# Single edits to a minibinder against a TetR-type protein

The target was an HTH TetR-type domain-containing protein from Secundilactobacillus, and the sequence used may represent only one domain of it. The binding site combined nonpolar, polar and charged residues from several helices and adjoining loops.

Target sequence: MFHIKDDIRAQRSAQLLYNGLMTLLDTKHFNQITVSDLSRESTVGRTIFYRHFDDTIDILTWQCTKHMRDALTNYVAAFKPNDETSSLLRYVLTSILSPKNVKAWETLLEIERLDIIYNVFIQNAHIVLECYEQIGLYHPNDDYTYFVSTRVGFLTGILNGWLHSGKQQTVDEILAIVLRQHQEVIASELLF

Starting binder, 64 residues: DEQDEYLTAAFLFFLFFYGGGPLSEEEKKEFKKEFKKEAKGKEKVRELEKIFNRLLFEFVARAQ

Modelled complex:
Amino acid sequence: MFHIKDDIRAQRSAQLLYNGLMTLLDTKHFNQITVSDLSRESTVGRTIFYRHFDDTIDILTWQCTKHMRDALTNYVAAFKPNDETSSLLRYVLTSILSPKNVKAWETLLEIERLDIIYNVFIQNAHIVLECYEQIGLYHPNDDYTYFVSTRVGFLTGILNGWLHSGKQQTVDEILAIVLRQHQEVIASELLF
Amino acid sequence: DEQDEYLTAAFLFFLFFYGGGPLSEEEKKEFKKEFKKEAKGKEKVRELEKIFNRLLFEFVARAQ
Repeated sequence: MFHIKDDIRAQRSAQLLYNGLMTLLDTKHFNQITVSDLSRESTVGRTIFYRHFDDTIDILTWQCTKHMRDALTNYVAAFKPNDETSSLLRYVLTSILSPKNVKAWETLLEIERLDIIYNVFIQNAHIVLECYEQIGLYHPNDDYTYFVSTRVGFLTGILNGWLHSGKQQTVDEILAIVLRQHQEVIASELLF
Repeated sequence: DEQDEYLTAAFLFFLFFYGGGPLSEEEKKEFKKEFKKEAKGKEKVRELEKIFNRLLFEFVARAQ
């Protein structure tokens, strides 16, 4: 768990710690990186580290949460309902697969914490849903939990597959693969 | 016809992800027909997605 306030000093310390972590990952496996290593590399003291984070993994959670929050906030700020360029699915996939955050995703996958990735998506889903509710595209109802969880599960599955396959596909190639799989299911009349 | 199955698959995939929440079953059927009409002869996912999103917003606006 991380507990970082929105003030500029707290955010700067978290950023320094994240940058230090990324540097250390060039020469060490995540499980070998200590708080002492981070403190030395980032120049952020251990006391300040424990003020913001419970454990080193929470730096990754913070970064991924911030990455997704910023991406979705920017999407909503630029959203125009009459503009055909407002494709949420394409925008979200492009943001998820961004080179700027790939190392954080890969590290979480390597240490078998796909659950953190899922929760990052869940925690940020409201940003878009509130926008869509205002324009009538989404209506909160009894199935809200499954509406969100199944779409987030789908996105998590795409990221996991892309990382395991060696990051070879573009967003367009991923979507084409998924559409072909749906076509095969429809043609066979089978679930899978 | 193979393209018809592909366009059906694309429609259902996009409908799943975006939801057609405020649309009635009758409106969803008409939306599907319009989508397949405009998407006829197109194969690229990006083009199909653009057609789907535009029509979805138009149908939702009519339902308001």

The binder met the site through its first and third helices. Each candidate carried one edit to the incumbent, the best design up to that point, and was compared with it. All structures and outcomes were computed, and none was confirmed by experiment.

## R46E

In the binder's third helix, R46 lay against target R90, bringing like charges together. Reversing its charge was expected to enhance affinity, and the candidate became the incumbent.

E46 kept the contact with R90, although it sat near the negative charge of target D172. Binder E49 traded a hydrogen bond to target S87 for one to the L89 backbone, and binder F17 lost contact with target F154. Relief of the repulsion with R90 probably outweighed these costs.

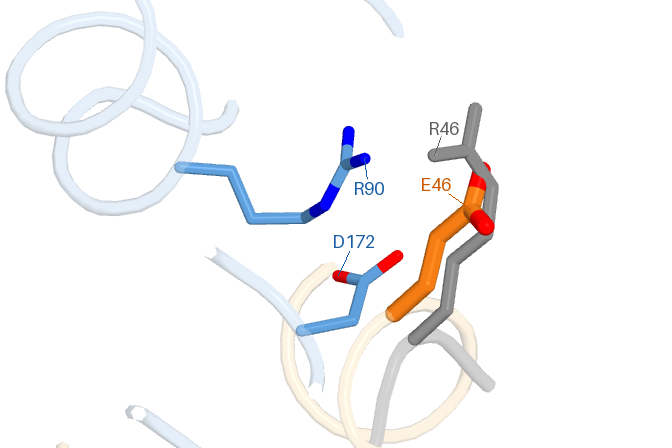
R46E is shown with target R90 and D172, with the old side chain in gray, the new one in orange and target residues in blue. In every panel, a dashed line is a polar contact in that particular model; only those that persist from model to model count as bonds in the text.

## K42I

K42, in a binder loop, had no persistent contact with the target. With isoleucine in its place, predicted binding was essentially unchanged, and the edit was not kept. I42 made no lasting contact either, which likely explained the indifference.

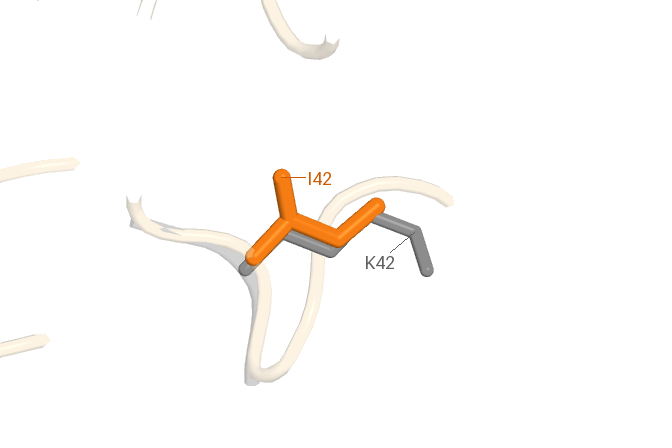
K42I is shown with no target residue near enough to be drawn.

## E49Y

Binder E49, in the third helix, rested against target S87 and L89 and hydrogen-bonded to the backbone of L89 and R90. Computed binding fell sharply with tyrosine here, so the incumbent stayed.

The candidate could not be placed reliably on the target. A bulky, neutral ring was presumably a poor substitute for a carboxylate, which can accept hydrogen bonds from backbone amides.

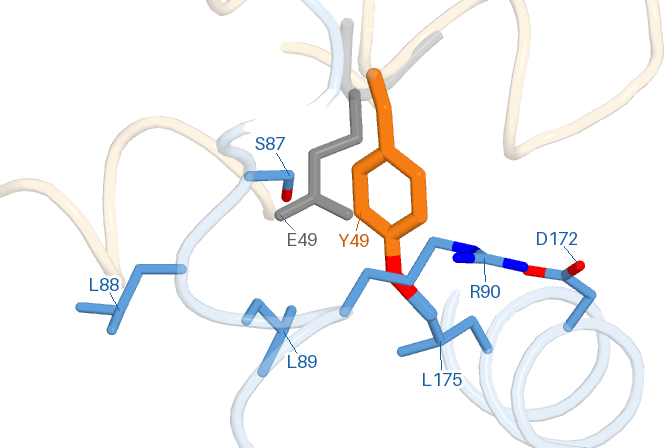
E49Y is shown with target S87, L88, L89, R90, D172 and L175.

## E5R

Near the start of the binder's first helix, E5 touched target A187. An arginine at this position was expected to reduce affinity greatly and was discarded.

R5 only grazed target Q183. Binder E2 lost its backbone hydrogen bond to Q183, and binder F14 and F17 lost contact with target L89 and L88, respectively. Gains elsewhere, including a salt bridge from binder E49 to target R90, did not compensate. The first helix may have shifted, but the contacts did not clearly explain so large an effect.

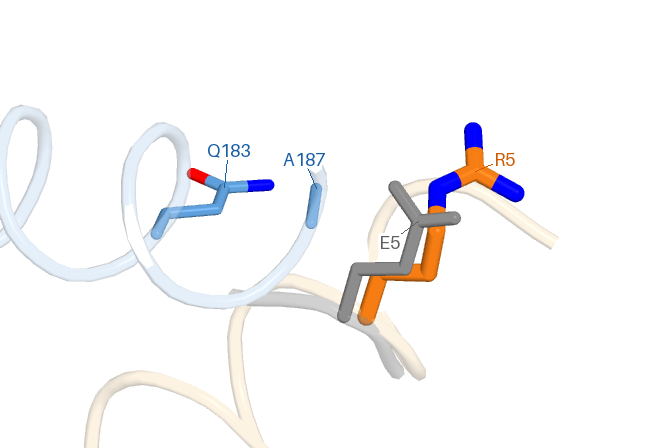
E5R is shown with target Q183 and A187.

## F57Q

Binder F57, in the third helix, nestled among target F79, P81, S86, I135 and L137. Predicted binding was much weaker with glutamine, and phenylalanine was retained.

Q57 touched target P81, N82 and L137 and hydrogen-bonded to S86 and the N82 backbone. However, it no longer reached F79 or I135, and binder N53 lost its hydrogen bond to target S87. The new polar contacts apparently could not replace a ring buried in this largely nonpolar patch.

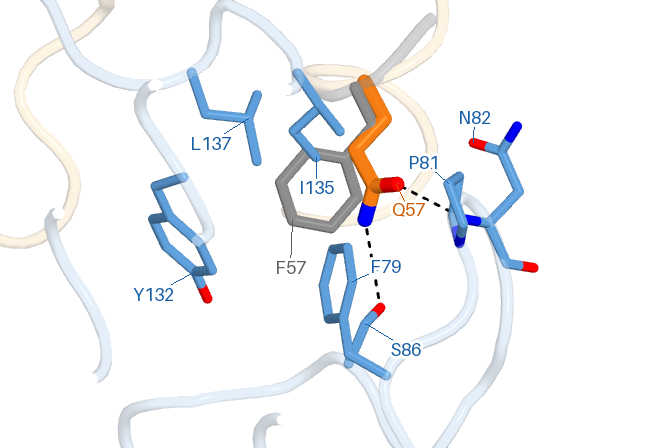
F57Q is shown with target F79, P81, N82, S86, Y132, I135 and L137.

## Y6E

Y6, in the binder's first helix, lay across target L179 and Q183. Computed binding went down when it became glutamate, leaving the incumbent in place.

E6 touched only Q183. The backbone hydrogen bond from binder E2 to Q183 disappeared, as did the contact between binder A9 and target H182. A charged side chain was probably ill suited to covering the leucine.

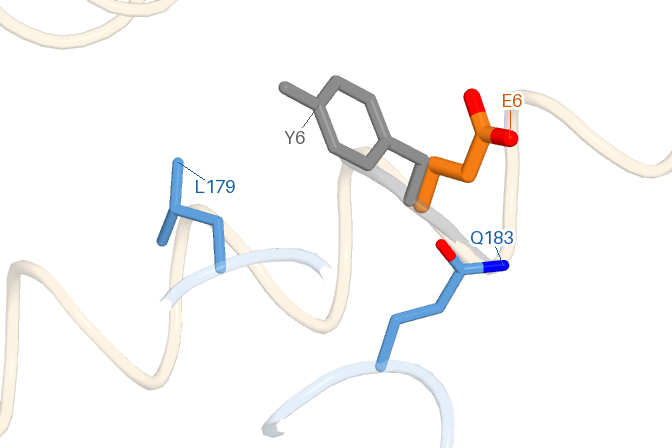
Y6E is shown with target L179 and Q183.

## F17N

In the first helix, binder F17 sat against target L88, L89 and R151, and its backbone hydrogen-bonded to R151. Asparagine gave far weaker predicted binding and was not adopted.

No dependable binding arrangement emerged. The small polar amide likely could not supply the nonpolar surface that the ring had offered the leucines.

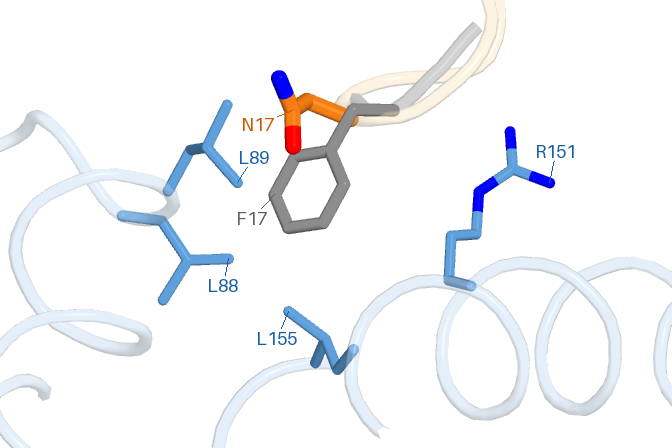
F17N is overlaid on the incumbent's pose, with target L88, L89, R151 and L155.

## E49A

This edit shortened binder E49, which contacted target S87 and L89 and hydrogen-bonded to the L89 and R90 backbone. A large reduction in affinity was expected, and the glutamate stayed.

As with tyrosine, the candidate's position on the target was uncertain. Since both a larger and a smaller side chain fared badly, the missing carboxylate was a likelier common cause than crowding.

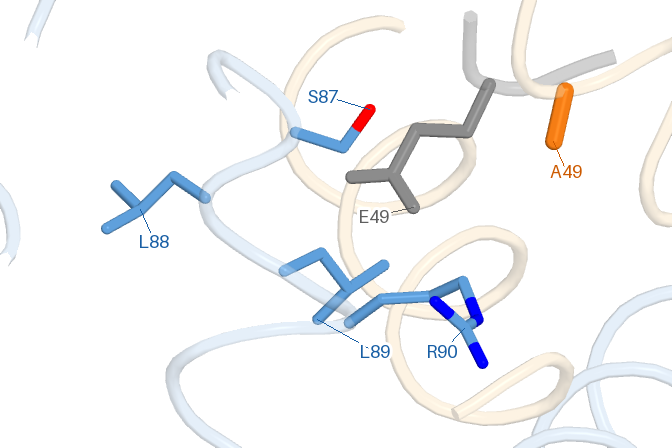
E49A is overlaid on the incumbent's pose, with target S87, L88, L89 and R90.

## F17Y

Tyrosine added a hydroxyl to binder F17, the ring lying against target L88, L89 and R151. Computed binding dropped steeply, and the edit was set aside.

The prediction did not settle on a trustworthy complex. Aromatic character alone was evidently insufficient, perhaps because the pocket had neither room nor a partner for a polar tip.

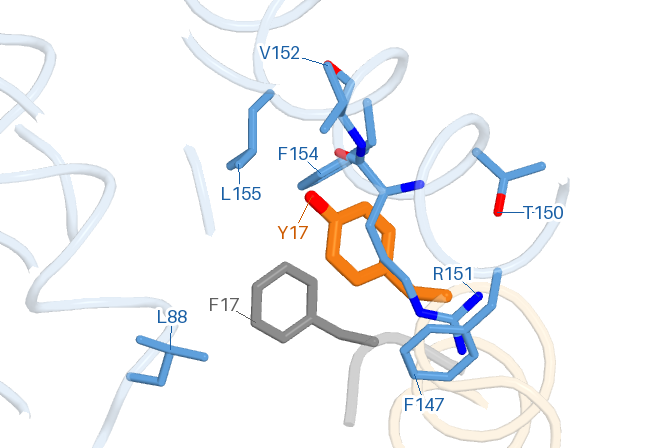
F17Y is overlaid on the incumbent's pose, with target L88, F147, T150, R151, V152, F154 and L155.

## F16W

Binder F16, also in the first helix, touched target T150 and formed a backbone hydrogen bond to R151. Predicted binding was stronger with tryptophan, and this candidate, which also carried R46E, became the incumbent.

W16 preserved both interactions and extended its side-chain contacts to target R151 and F154. The broader indole ring probably covered surface that phenylalanine had left open.

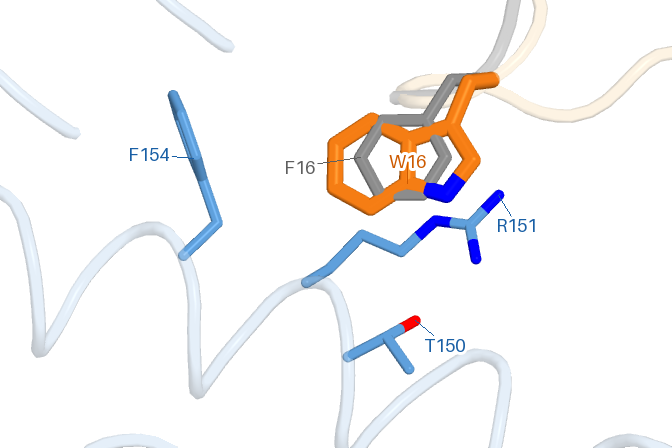
F16W is shown with target T150, R151 and F154.

## L12S

L12, in the binder's first helix, made only glancing contact with target I186 and F192. Replacing it with serine was expected to enhance affinity, so the edit was carried forward with R46E and F16W.

S12 had no consistent target contact, while the distant binder F57 gained one with target Y132. Removing a poorly engaged leucine may have let the binder settle differently, but the local contacts offered no direct explanation.

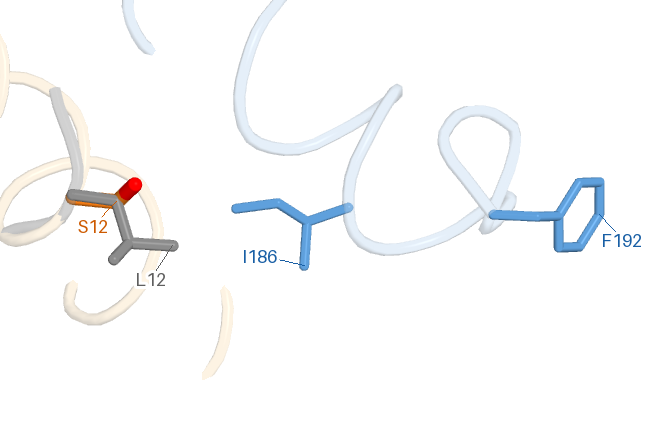
L12S is shown with target I186 and F192.

## F13M

From the first helix, binder F13 reached into a pocket formed by target L89, F154, V178, L179 and H182. Methionine lowered computed binding and was not kept.

M13 still touched V178, L179 and H182 but lost L89 and F154, although binder F17 regained contact with F154. The slimmer, flexible chain probably matched the pocket less fully than the phenyl ring.

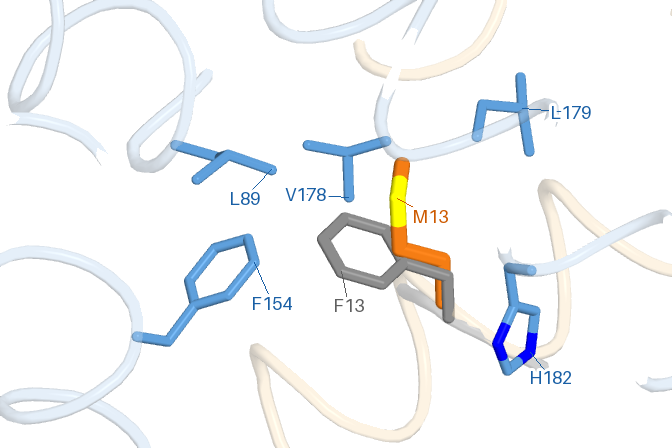
F13M is shown with target L89, F154, V178, L179 and H182.

## A10M

A10, in the binder's first helix, faced target L179 at close range. With methionine there, predicted binding was weaker, and the incumbent was unchanged.

M10 touched the same leucine and gained no new partner. Meanwhile binder Y6, A9 and F13 lost contact with target L179, H182 and V178, respectively. The added bulk likely propped the helix away from the surface.

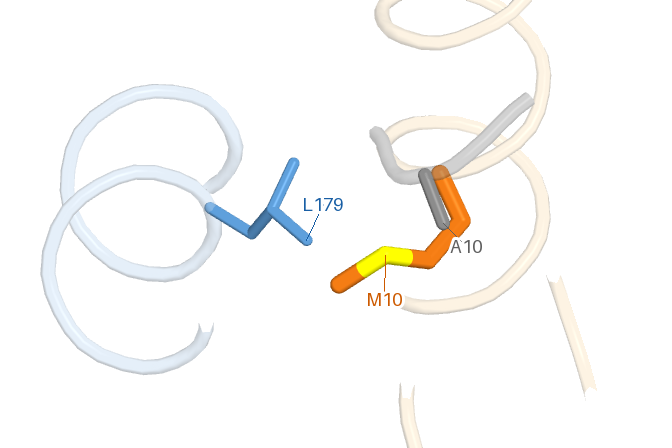
A10M is shown with target L179.

## F13Y

This candidate put a hydroxyl on binder F13, amid target L89, F154, V178, L179 and H182. The change was expected to reduce affinity severely and was dropped.

Y13 kept the same neighbors, though binder F57 lost contact with target Y132. The contacts alone did not account for the loss. Burying a hydroxyl without a hydrogen-bond partner was a plausible cost, and together with the methionine result it suggested a need for both ring shape and nonpolar character.

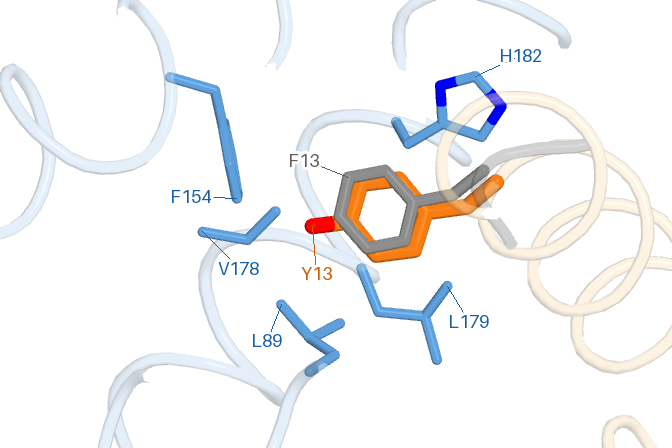
F13Y is shown with target L89, F154, V178, L179 and H182.

## F17L

Leucine offered an aliphatic alternative to binder F17, which contacted target L88, L89 and R151. Computed binding went down greatly, and the incumbent stood.

L17 kept the L89 contact and the backbone hydrogen bond to R151, but its side chain no longer met L88 or R151. Binder A9, F14 and F57 also lost contact with target H182, L89 and Y132, respectively. Considered with asparagine and tyrosine, this implied that the site favored a flat, wholly nonpolar ring.

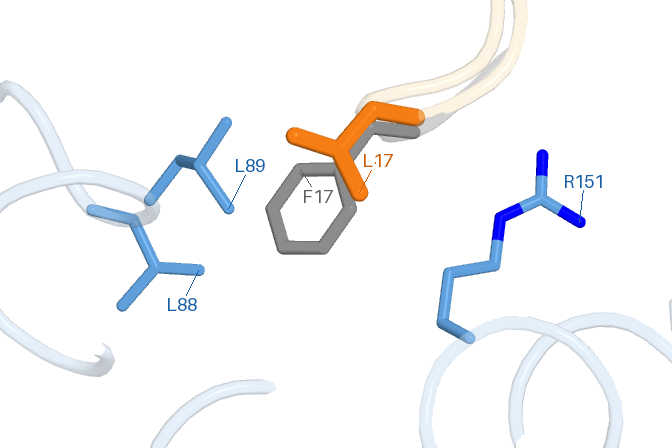
F17L is shown with target L88, L89 and R151.

## The final design and the target's preferences

The best design combined R46E, F16W and L12S. Its predicted binding was much stronger than that of the starting binder, and its interface was modelled with confidence.

Final sequence: DEQDEYLTAAFSFFLWFYGGGPLSEEEKKEFKKEFKKEAKGKEKVEELEKIFNRLLFEFVARAQ

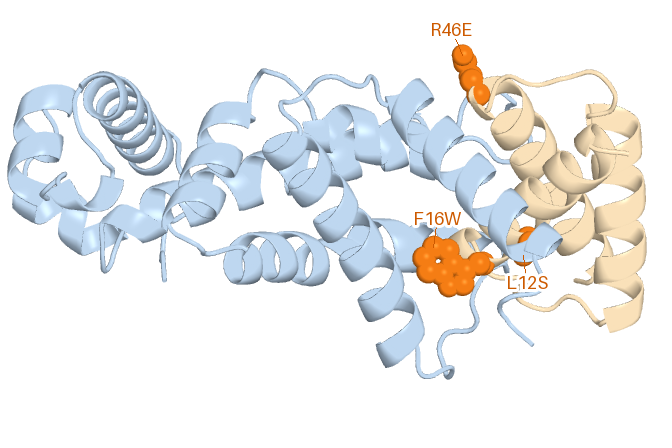
The whole final complex is shown with the target in pale blue, the binder in pale orange and the side chains that differ from the start as orange spheres.

The predictions favored an aromatic face on the binder's first helix. This comprised phenylalanine at 13 in the pocket around target F154 and L179, phenylalanine at 17 against L88 and L89, tryptophan at 16 over T150, R151 and F154, and tyrosine at 6 across L179 and Q183. On the same helix, they preferred glutamate to arginine at 5, alanine to methionine at 10, and serine to leucine at 12.

On the binder's third helix, they favored glutamate at 49 to engage the backbone of target L89 and R90, glutamate over arginine at 46 beside R90, and phenylalanine at 57 in the patch around target F79, P81 and I135. The changes to avoid, by these predictions, were adding a hydroxyl to binder F13 or F17, swapping interface rings for smaller or polar side chains, adding bulk at 10, removing the carboxylate at 49, and placing a positive charge next to target R90.